A tyrosine on a strand of the target, a MIP18 family-like domain-containing protein from Companilactobacillus, lay in the middle of the site, with helices and loops around it. The binder was a nanobody, numbered sequentially along its chain. The structures and the binding outcomes alike were computational predictions, and none has been tested by experiment.

Target sequence: MDKQIDVADQRAGDIMCALQSVVDPELGVDVVNLGMIYGVEIKDNVCEITMTLTHMWCPVSDYLKVAIDKAAISVEGIDRCNIKLVWEPKWTVDKMSRVARIAMNLE

Starting nanobody: EVQLVESGGGLVQAGGSLRLSCVASGINLQYHEMAWYRQPPGNERDWVATILLTNINYADSVKGRFTVSRDNAKNTLYLQMNSLEPEDTATYYCWDYANQIWGQGTLVTVSS

Predicted complex (target, then binder):
Amino acid sequence: MDKQIDVADQRAGDIMCALQSVVDPELGVDVVNLGMIYGVEIKDNVCEITMTLTHMWCPVSDYLKVAIDKAAISVEGIDRCNIKLVWEPKWTVDKMSRVARIAMNLE
Amino acid sequence: EVQLVESGGGLVQAGGSLRLSCVASGINLQYHEMAWYRQPPGNERDWVATILLTNINYADSVKGRFTVSRDNAKNTLYLQMNSLEPEDTATYYCWDYANQIWGQGTLVTVSS
């Protein structure tokens, strides 16, 4: 294993994989397939996850933030996770993966 | 630090094809949700397509004609545009949702 820290290394991919286990309890779809994750970056063993929510005052937002934090720090070499919420553009069903839209009978 | 540079635009006859490129620096675009948008002359920017990992979504107006792909080794996003029509004339932009930044755009002109 290289000692050099690369923010674009396998840990970003491992974090994305872990996030696929974080399910929105109201929609029954994981946050990645919902299209809520805008990006994962790593600096100095700190993960920054930029994401959105399906609406601004989502009642499950605290649950999702905790679940996302736990998923991110489960990856070896990640000390903590910062979650950055953004609202532009607003989330729509078009952000869901095709697999998720088919599974929810939206196509 | 984060920079997106589009290229590949030009003049093409209706029915023709072009492939646009967006080269990213300062991010690994593989782990970012990225989009193509276009701005027709005198109009607002319209969403064209979005990609995250293997999830790709298209606007209805381009489905079946446009294809998004990514070369992770080159940190480059592509838009293959086929069966072009004059209404596809626009400046095409690459967008990084995480950093909320645009590229400078590449002009596509489709002549009759």
């Amino acid at each position: 294993m290289d000692k050099q820290i690369d923010v674009a290394d396998q840990r970003a991919g491992d974090i994305m994989c872990a996030l696929q286990s974080v399910v929105d309890p109201e929609l029954g779809v994981d946050v990645v397939n919902l299209g809520m994750i805008y990006g994962v970056e790593i600096k100095d063993n700190v993960c920054e996850i930029t994401m959105t929510l399906t609406h601004m005052w989502c009642p499950v937002s605290d649950y999702l933030k905790v679940a996302i934090d736990k998923a991110a720090i489960s990856v070896e070499g990640i000390d903590r996770c910062n979650i950055k919420l953004v609202w532009e553009p607003k989330w729509t069903v078009d952000k869901m993966s095709r697999v998720a839209r088919i599974a929810m009978n939206l196509e | 630090e984060v920079q997106l540079v589009e290229s590949g635009g030009g003049l093409v006859q209706a029915g023709g094809s072009l492939r646009l490129s967006c080269v990213a620096s300062g991010i690994n675009l593989q782990y970012h949700e990225m989009a193509w948008y276009r701005q027709p002359p005198g109009n607002e920017r319209d969403w064209v397509a979005t990609i995250l990992l293997t999830n790709i979504n298209y606007a209805d107006s381009v489905k079946g004609r446009f294809t998004v792909s990514r070369d992770n080794a080159k940190n480059t996003l592509y838009l293959q545009m086929n069966s072009l029509e004059p209404e596809d004339t626009a400046t095409y932009y690459c967008w990084d949702y995480a950093n909320q930044i645009w590229g400078q755009g590449t002009l596509v002109t489709v002549s009759s």

Each trial altered the parent, meaning the best nanobody so far, which at first was the starting design.

The first trial combined Y31->R and E33->D in CDR1 with Q100->K in CDR3. Y31 had rested on the target's helical A12 and G13 and paired backbones with its V40. E33 had paired backbones with target Y38, the central tyrosine, and formed a salt bridge to target K95, while Q100 had hydrogen-bonded to the target's E88 backbone. The changes were expected to lower affinity sharply. No reliable pose emerged, and no single change could be blamed.

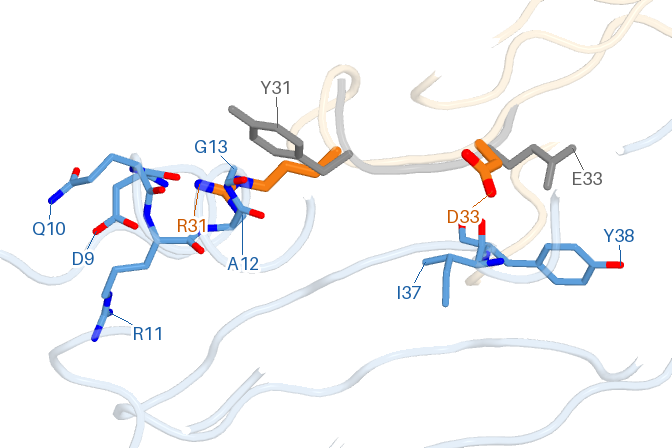
Y31->R and E33->D overlaid on the parent's pose near target A12, G13 and Y38, with old side chains gray, new ones orange and target residues blue. Each close-up shows one of several predicted models, with close polar atoms joined by dashes; a bond that most other predictions lack is treated as absent in the text.

N57->P replaced a CDR2 asparagine that had hydrogen-bonded to target R101 and the backbones of target D94 and M96. It yielded a binder predicted to grip far less firmly. The pose was uncertain, but proline offers no polar side chain and may also have strained the binder's backbone.

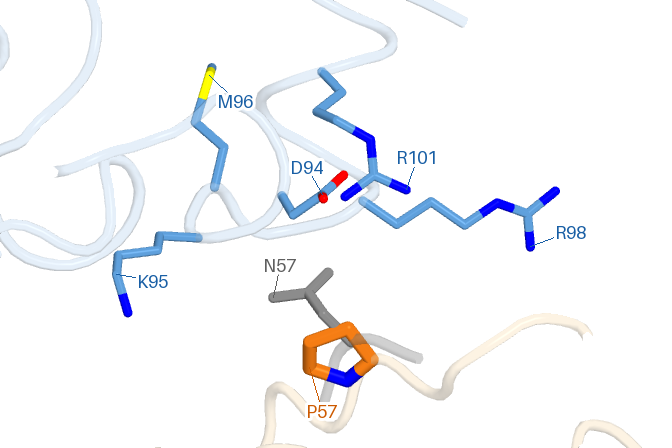
N57->P beside target D94, M96 and R101.

Next came I27->Y, Y31->M and A98->T. I27 had grazed target E41, Y31 had covered the target's A12 and G13, and A98 in CDR3 had nestled against target Y38 and T50. Together the changes made for a much worse binder in the prediction, with no dependable pose to reveal why.

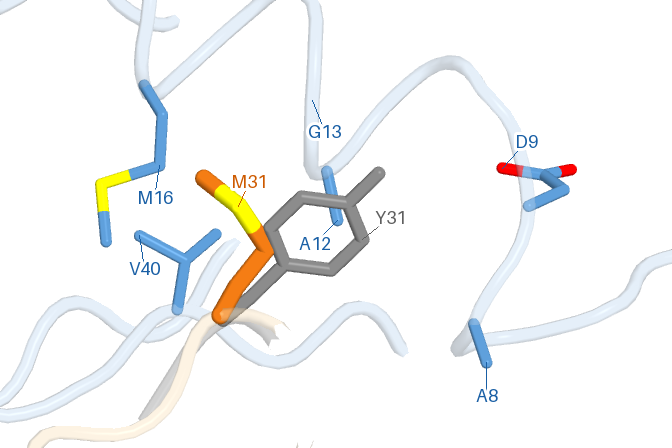
Y31->M overlaid on the parent's pose near target A12, G13 and M16.

A98->L and Q100->F enlarged the alanine on target Y38 and T50 and removed the glutamine bonded to the target's E88 backbone. Afterward, the binder was predicted to hold on far more loosely. Its placement was unresolved, although crowding against the target's strands was a plausible cause.

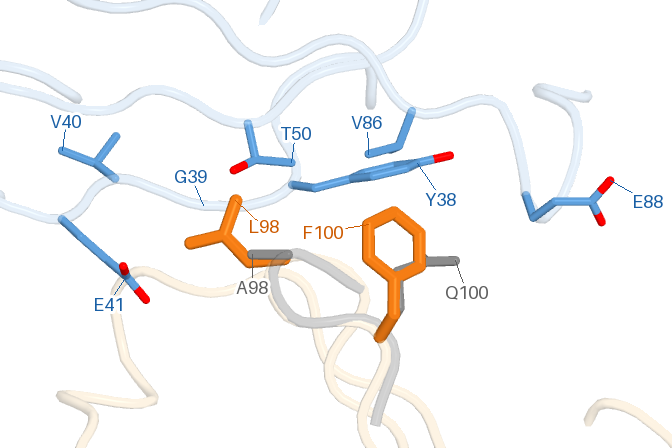
A98->L and Q100->F overlaid on the parent's pose near target Y38, T50 and E88.

Y31->W put a larger ring where tyrosine had met target A12 and G13. For modeled binding, this was very harmful. No trustworthy pose was found, so the contacts could not explain why tryptophan suited this parent poorly.

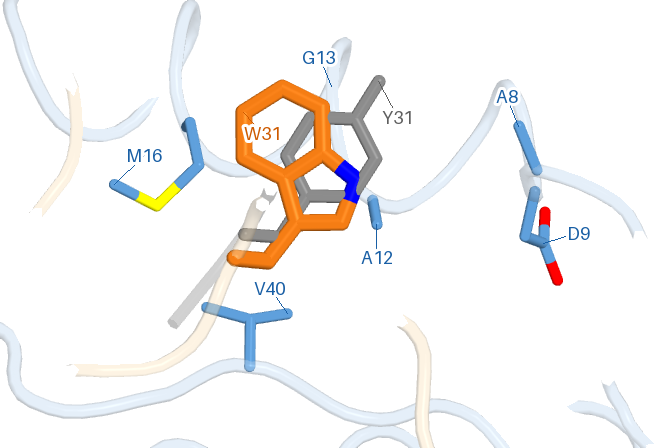
Y31->W beside target A12, G13 and M16.

L53->I altered a CDR2 leucine lying against target M16. The variant was computed to be worse than the parent and had no clear pose. Isoleucine branches closer to the backbone, so shape probably mattered as well as hydrophobicity.

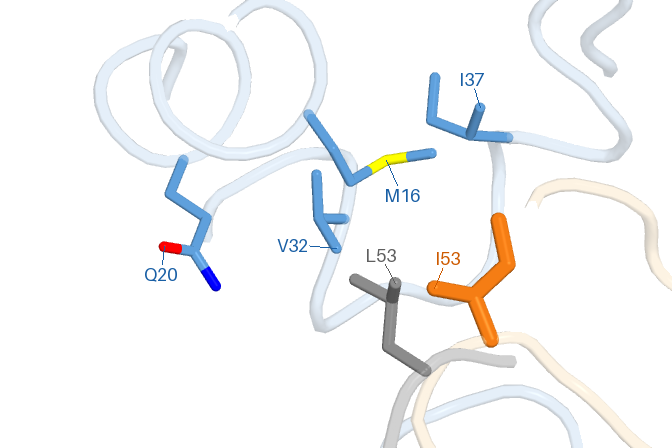
L53->I beside target M16, V32 and I37.

E33->P and N57->R changed the binder's partner for target Y38 and K95 and its partner for target D94, M96 and R101. The pair was expected to reduce affinity greatly and gave no settled pose. Proline lacks the amide hydrogen used in backbone pairing, and arginine might have been repelled by target R101; either could have sufficed.

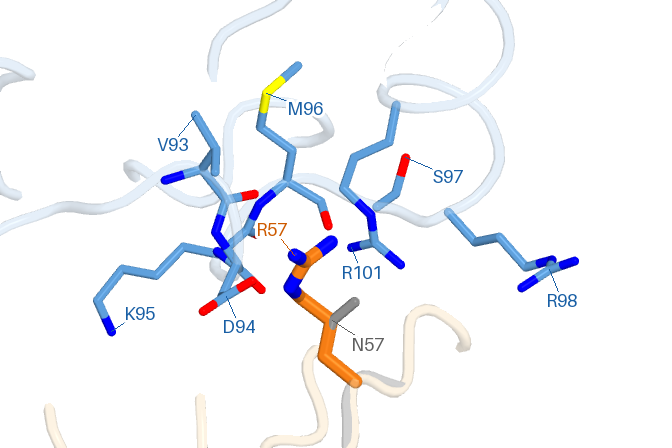
N57->R overlaid on the parent's pose near target D94, M96 and R101.

Y97->M replaced a CDR3 tyrosine that had touched target Y38 and P89 and hydrogen-bonded to target K95. This binder was predicted to grip about as firmly as the parent. Methionine kept the packing without the hydrogen bond, and the binder's W95 settled onto target P89, suggesting that nonpolar contact was enough here. The change was not carried forward.

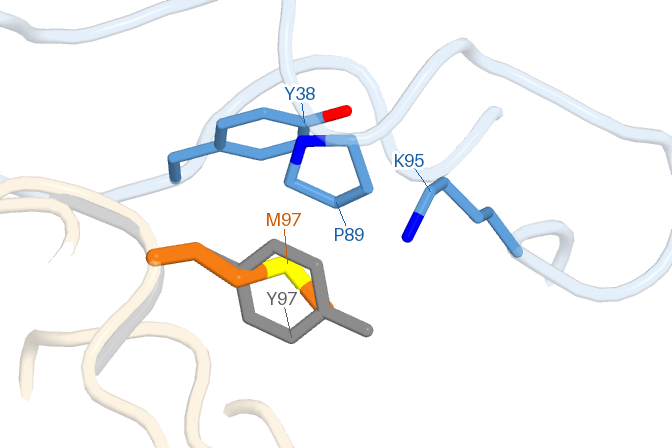
Y97->M beside target Y38, P89 and K95.

Y31->Q and N57->K took the ring off target A12 and G13 and the amide away from target D94, M96 and R101. They made for a far worse predicted binder, without a credible pose. Lost packing or a positive charge near target R101 could have been responsible.

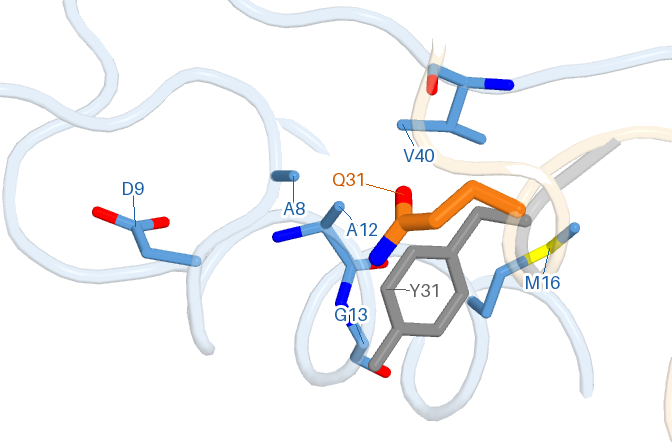
Y31->Q overlaid on the parent's pose near target A12, G13 and M16.

N99->D changed a CDR3 asparagine hydrogen-bonded to target E41. The binder was then expected to hold on much more loosely. Although the pose was uncertain, the chemistry suggested a reason: a hydrogen-bond donor had become a negative charge facing another.

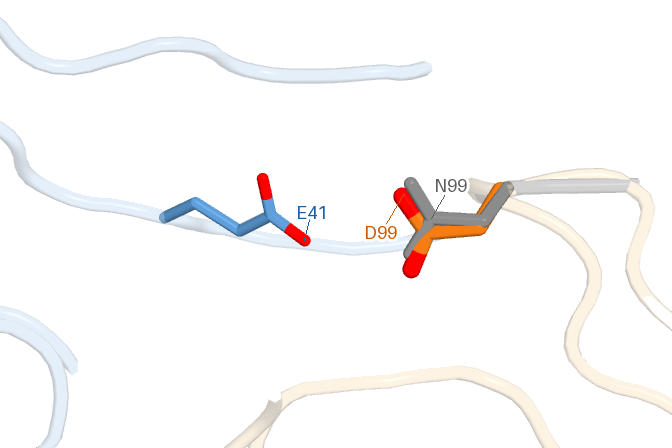
N99->D overlaid on the parent's pose near target E41.

N57->Y put an aromatic ring in place of the amide bonded to target D94, M96 and R101. For predicted binding, it was strongly harmful, and no convincing pose remained. Like the earlier substitutions here, it suggested that this spot suited a compact polar side chain.

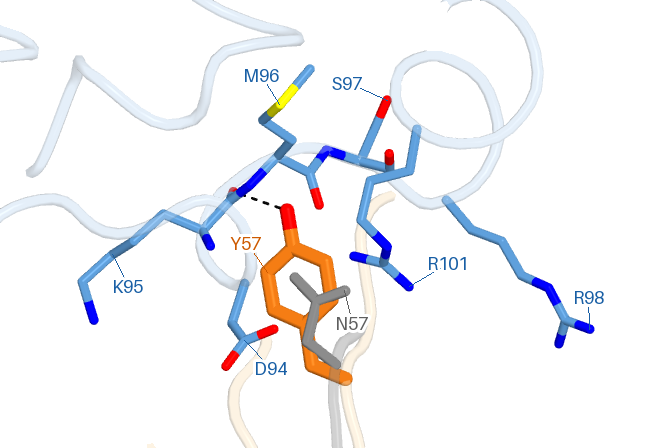
N57->Y beside target D94, M96 and R101.

Y31->V, Y97->M and A98->S altered the binder's contacts with target A12 and G13, with Y38, P89 and K95, and with Y38 and T50, respectively. The computed result fell far below the parent and could not be placed reliably. Since Y97->M alone had been tolerated, suspicion fell on the other changes.

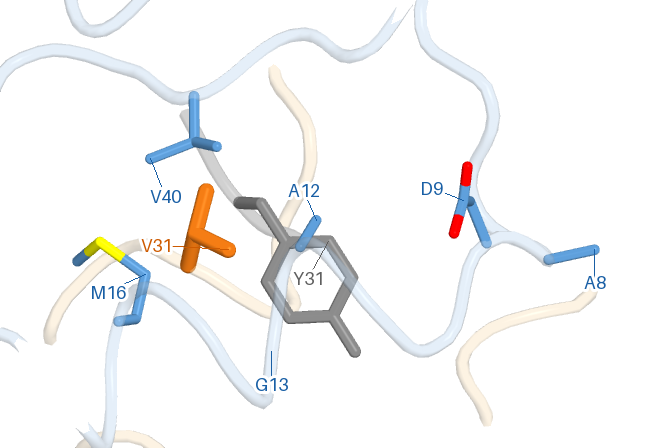
Y31->V beside target A12, G13 and M16.

L52->G removed a CDR2 side chain from target M16, while W95->R replaced a CDR3 tryptophan that had only brushed target P89. The pair was expected to raise affinity greatly, and the variant became the parent. G52 made no lasting contact, but R95 formed a salt bridge with target E88, a plausible source of the gain. CDR2 also shifted: L53 reached target I37, T54 met target S97, and N55 bonded to the target's D94 backbone. Meanwhile N57 lost its bonds to target M96 and R101, and Y97 its bond to target K95, so these were apparently dispensable.

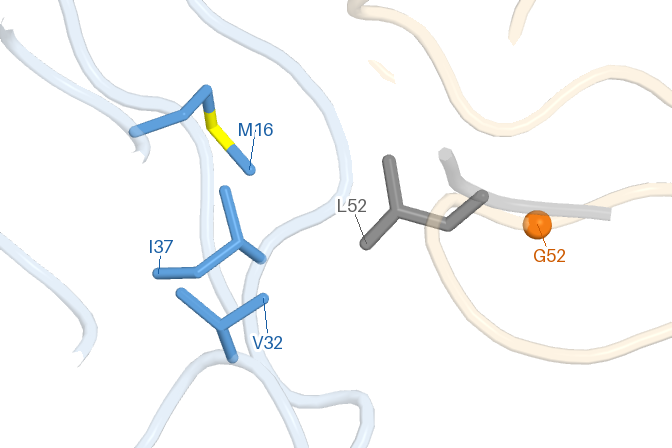
L52->G beside target M16, V32 and I37.

Y31->W, E33->F and N55->M followed. In this parent, Y31 had touched target D9, A12, G13 and M16, E33 had engaged target Y38 and K95, and N55 had bonded to the target's D94 and K95 backbones. The changes yielded a binder predicted to grip more firmly, and all were kept. W31 covered target A12, G13 and M16, and M55 lay on target K95 and M96. F33 preserved the backbone pairing with target Y38 and traded the salt bridge for packing on the target's G35, I37, Y38 and K95. Broader nonpolar contact may have helped, though no single change could claim the credit. Tryptophan's earlier showing suggested that its value depended on the surrounding sequence.

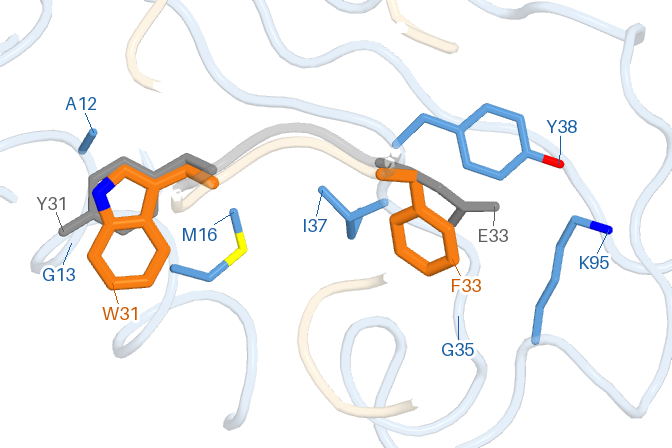
Y31->W and E33->F beside target A12, G13, M16, Y38 and K95.

G52->L restored leucine where glycine had made no stable contact. This made for a far better binder in the prediction, and it became the parent. The leucine only skimmed target M16, V32 and I37, so it may have worked by steadying CDR2. Elsewhere, H32 switched its hydrogen bond from target V40 to E41, framework W47 met target D94, and M55 reached target V32. The result also pointed to R95, rather than glycine, as the likely source of the earlier gain.

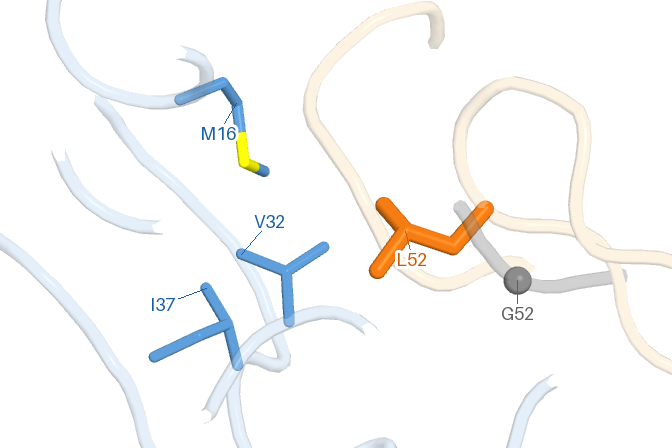
G52->L beside target M16, V32 and I37.

Y97->R replaced the ring lying on target Y38, P89 and K95. The binder was then predicted to hold on far more loosely, with no secure pose. Methionine had sufficed in an earlier parent, so the likelier problem was positive charge near target K95.

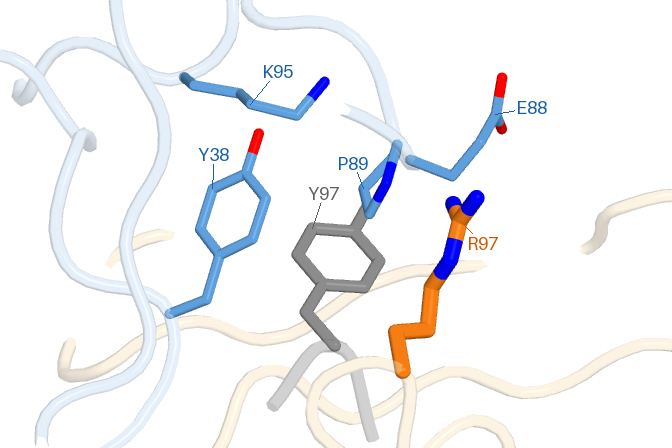
Y97->R beside target Y38, P89 and K95.

F33->D exchanged the ring against target G35, Y38 and K95 for a short acid. For modeled binding, this was severely harmful. D33 still paired with and touched target Y38 but lost the other contacts, and the binder's R95 let go of target E88 and P89. Aspartate was probably too short either to pack like phenylalanine or to reach the lysine as glutamate had.

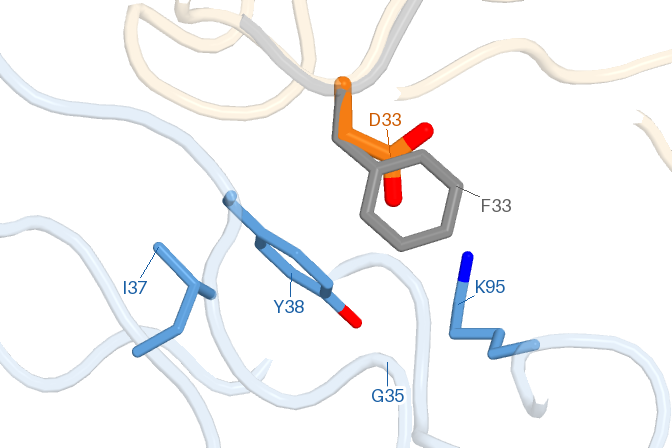
F33->D beside target G35, Y38 and K95.

L53->F and Y97->P changed the leucine on target M16 and the tyrosine on target Y38, P89 and K95. The variant was computed to be much worse than the parent and lacked a reliable pose. Extra bulk in CDR2 or a distorted CDR3 could each have explained it.

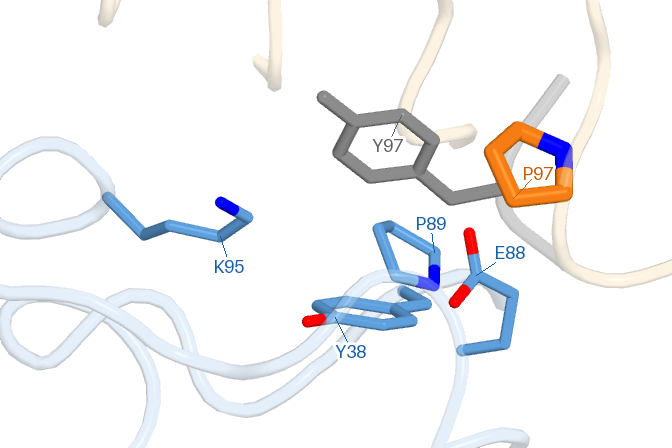
Y97->P beside target Y38, P89 and K95.

F33->L and A98->V altered residues that had both touched target Y38, with F33 also meeting the target's G35 and K95, and A98 its T50. The pair was expected to lower affinity. L33 stayed on target Y38 and reached P89 but left G35 and K95, while V98 moved off target Y38 to lie on E41 and T50. W47 also lost target D94. A poorer fit around the central tyrosine seemed likely, though the changes were not separated.

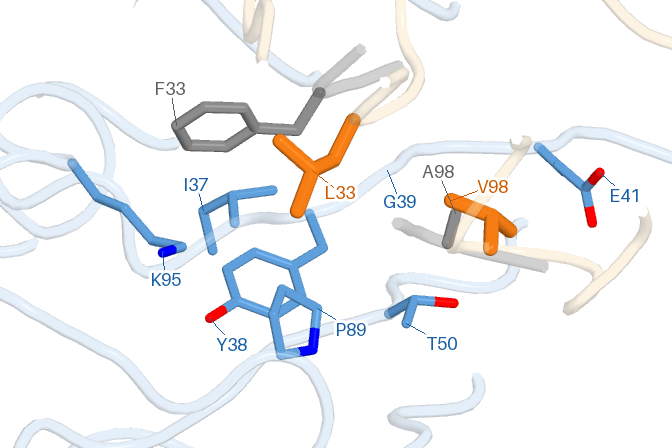
A98->V and F33->L beside target Y38, E41, T50 and P89.

The best design overall came from restoring L52 and differed from the start by Y31->W, E33->F, N55->M and W95->R. It was predicted to bind far better than the start, with a confidently modeled interface.

Final nanobody: EVQLVESGGGLVQAGGSLRLSCVASGINLQWHFMAWYRQPPGNERDWVATILLTMINYADSVKGRFTVSRDNAKNTLYLQMNSLEPEDTATYYCRDYANQIWGQGTLVTVSS

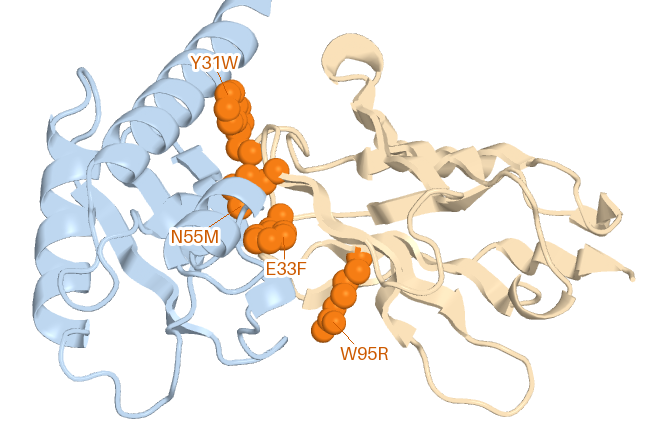
The final complex, with the target pale blue, the binder pale orange and side chains that differ from the start shown as orange spheres.

The predictions favored a binder that paired backbones with target Y38 and V40 through positions 33 and 31, and surrounded that tyrosine with phenylalanine at 33, a sizable uncharged residue at 97 and a small alanine at 98. Target A12, G13 and M16 suited an aromatic at binder position 31, with tryptophan favored only alongside other changes. In CDR2, the models preferred leucines at 52 and 53 near target M16, accepted methionine at 55, and favored asparagine at 57 beside target D94. The target's acids suited arginine at binder position 95 for E88 and a neutral donor, the binder's N99, for E41. The predictions argued against aspartate at binder positions 33 and 99, arginine at 97, isoleucine at 53, glycine at 52, and proline or bulky residues at 57.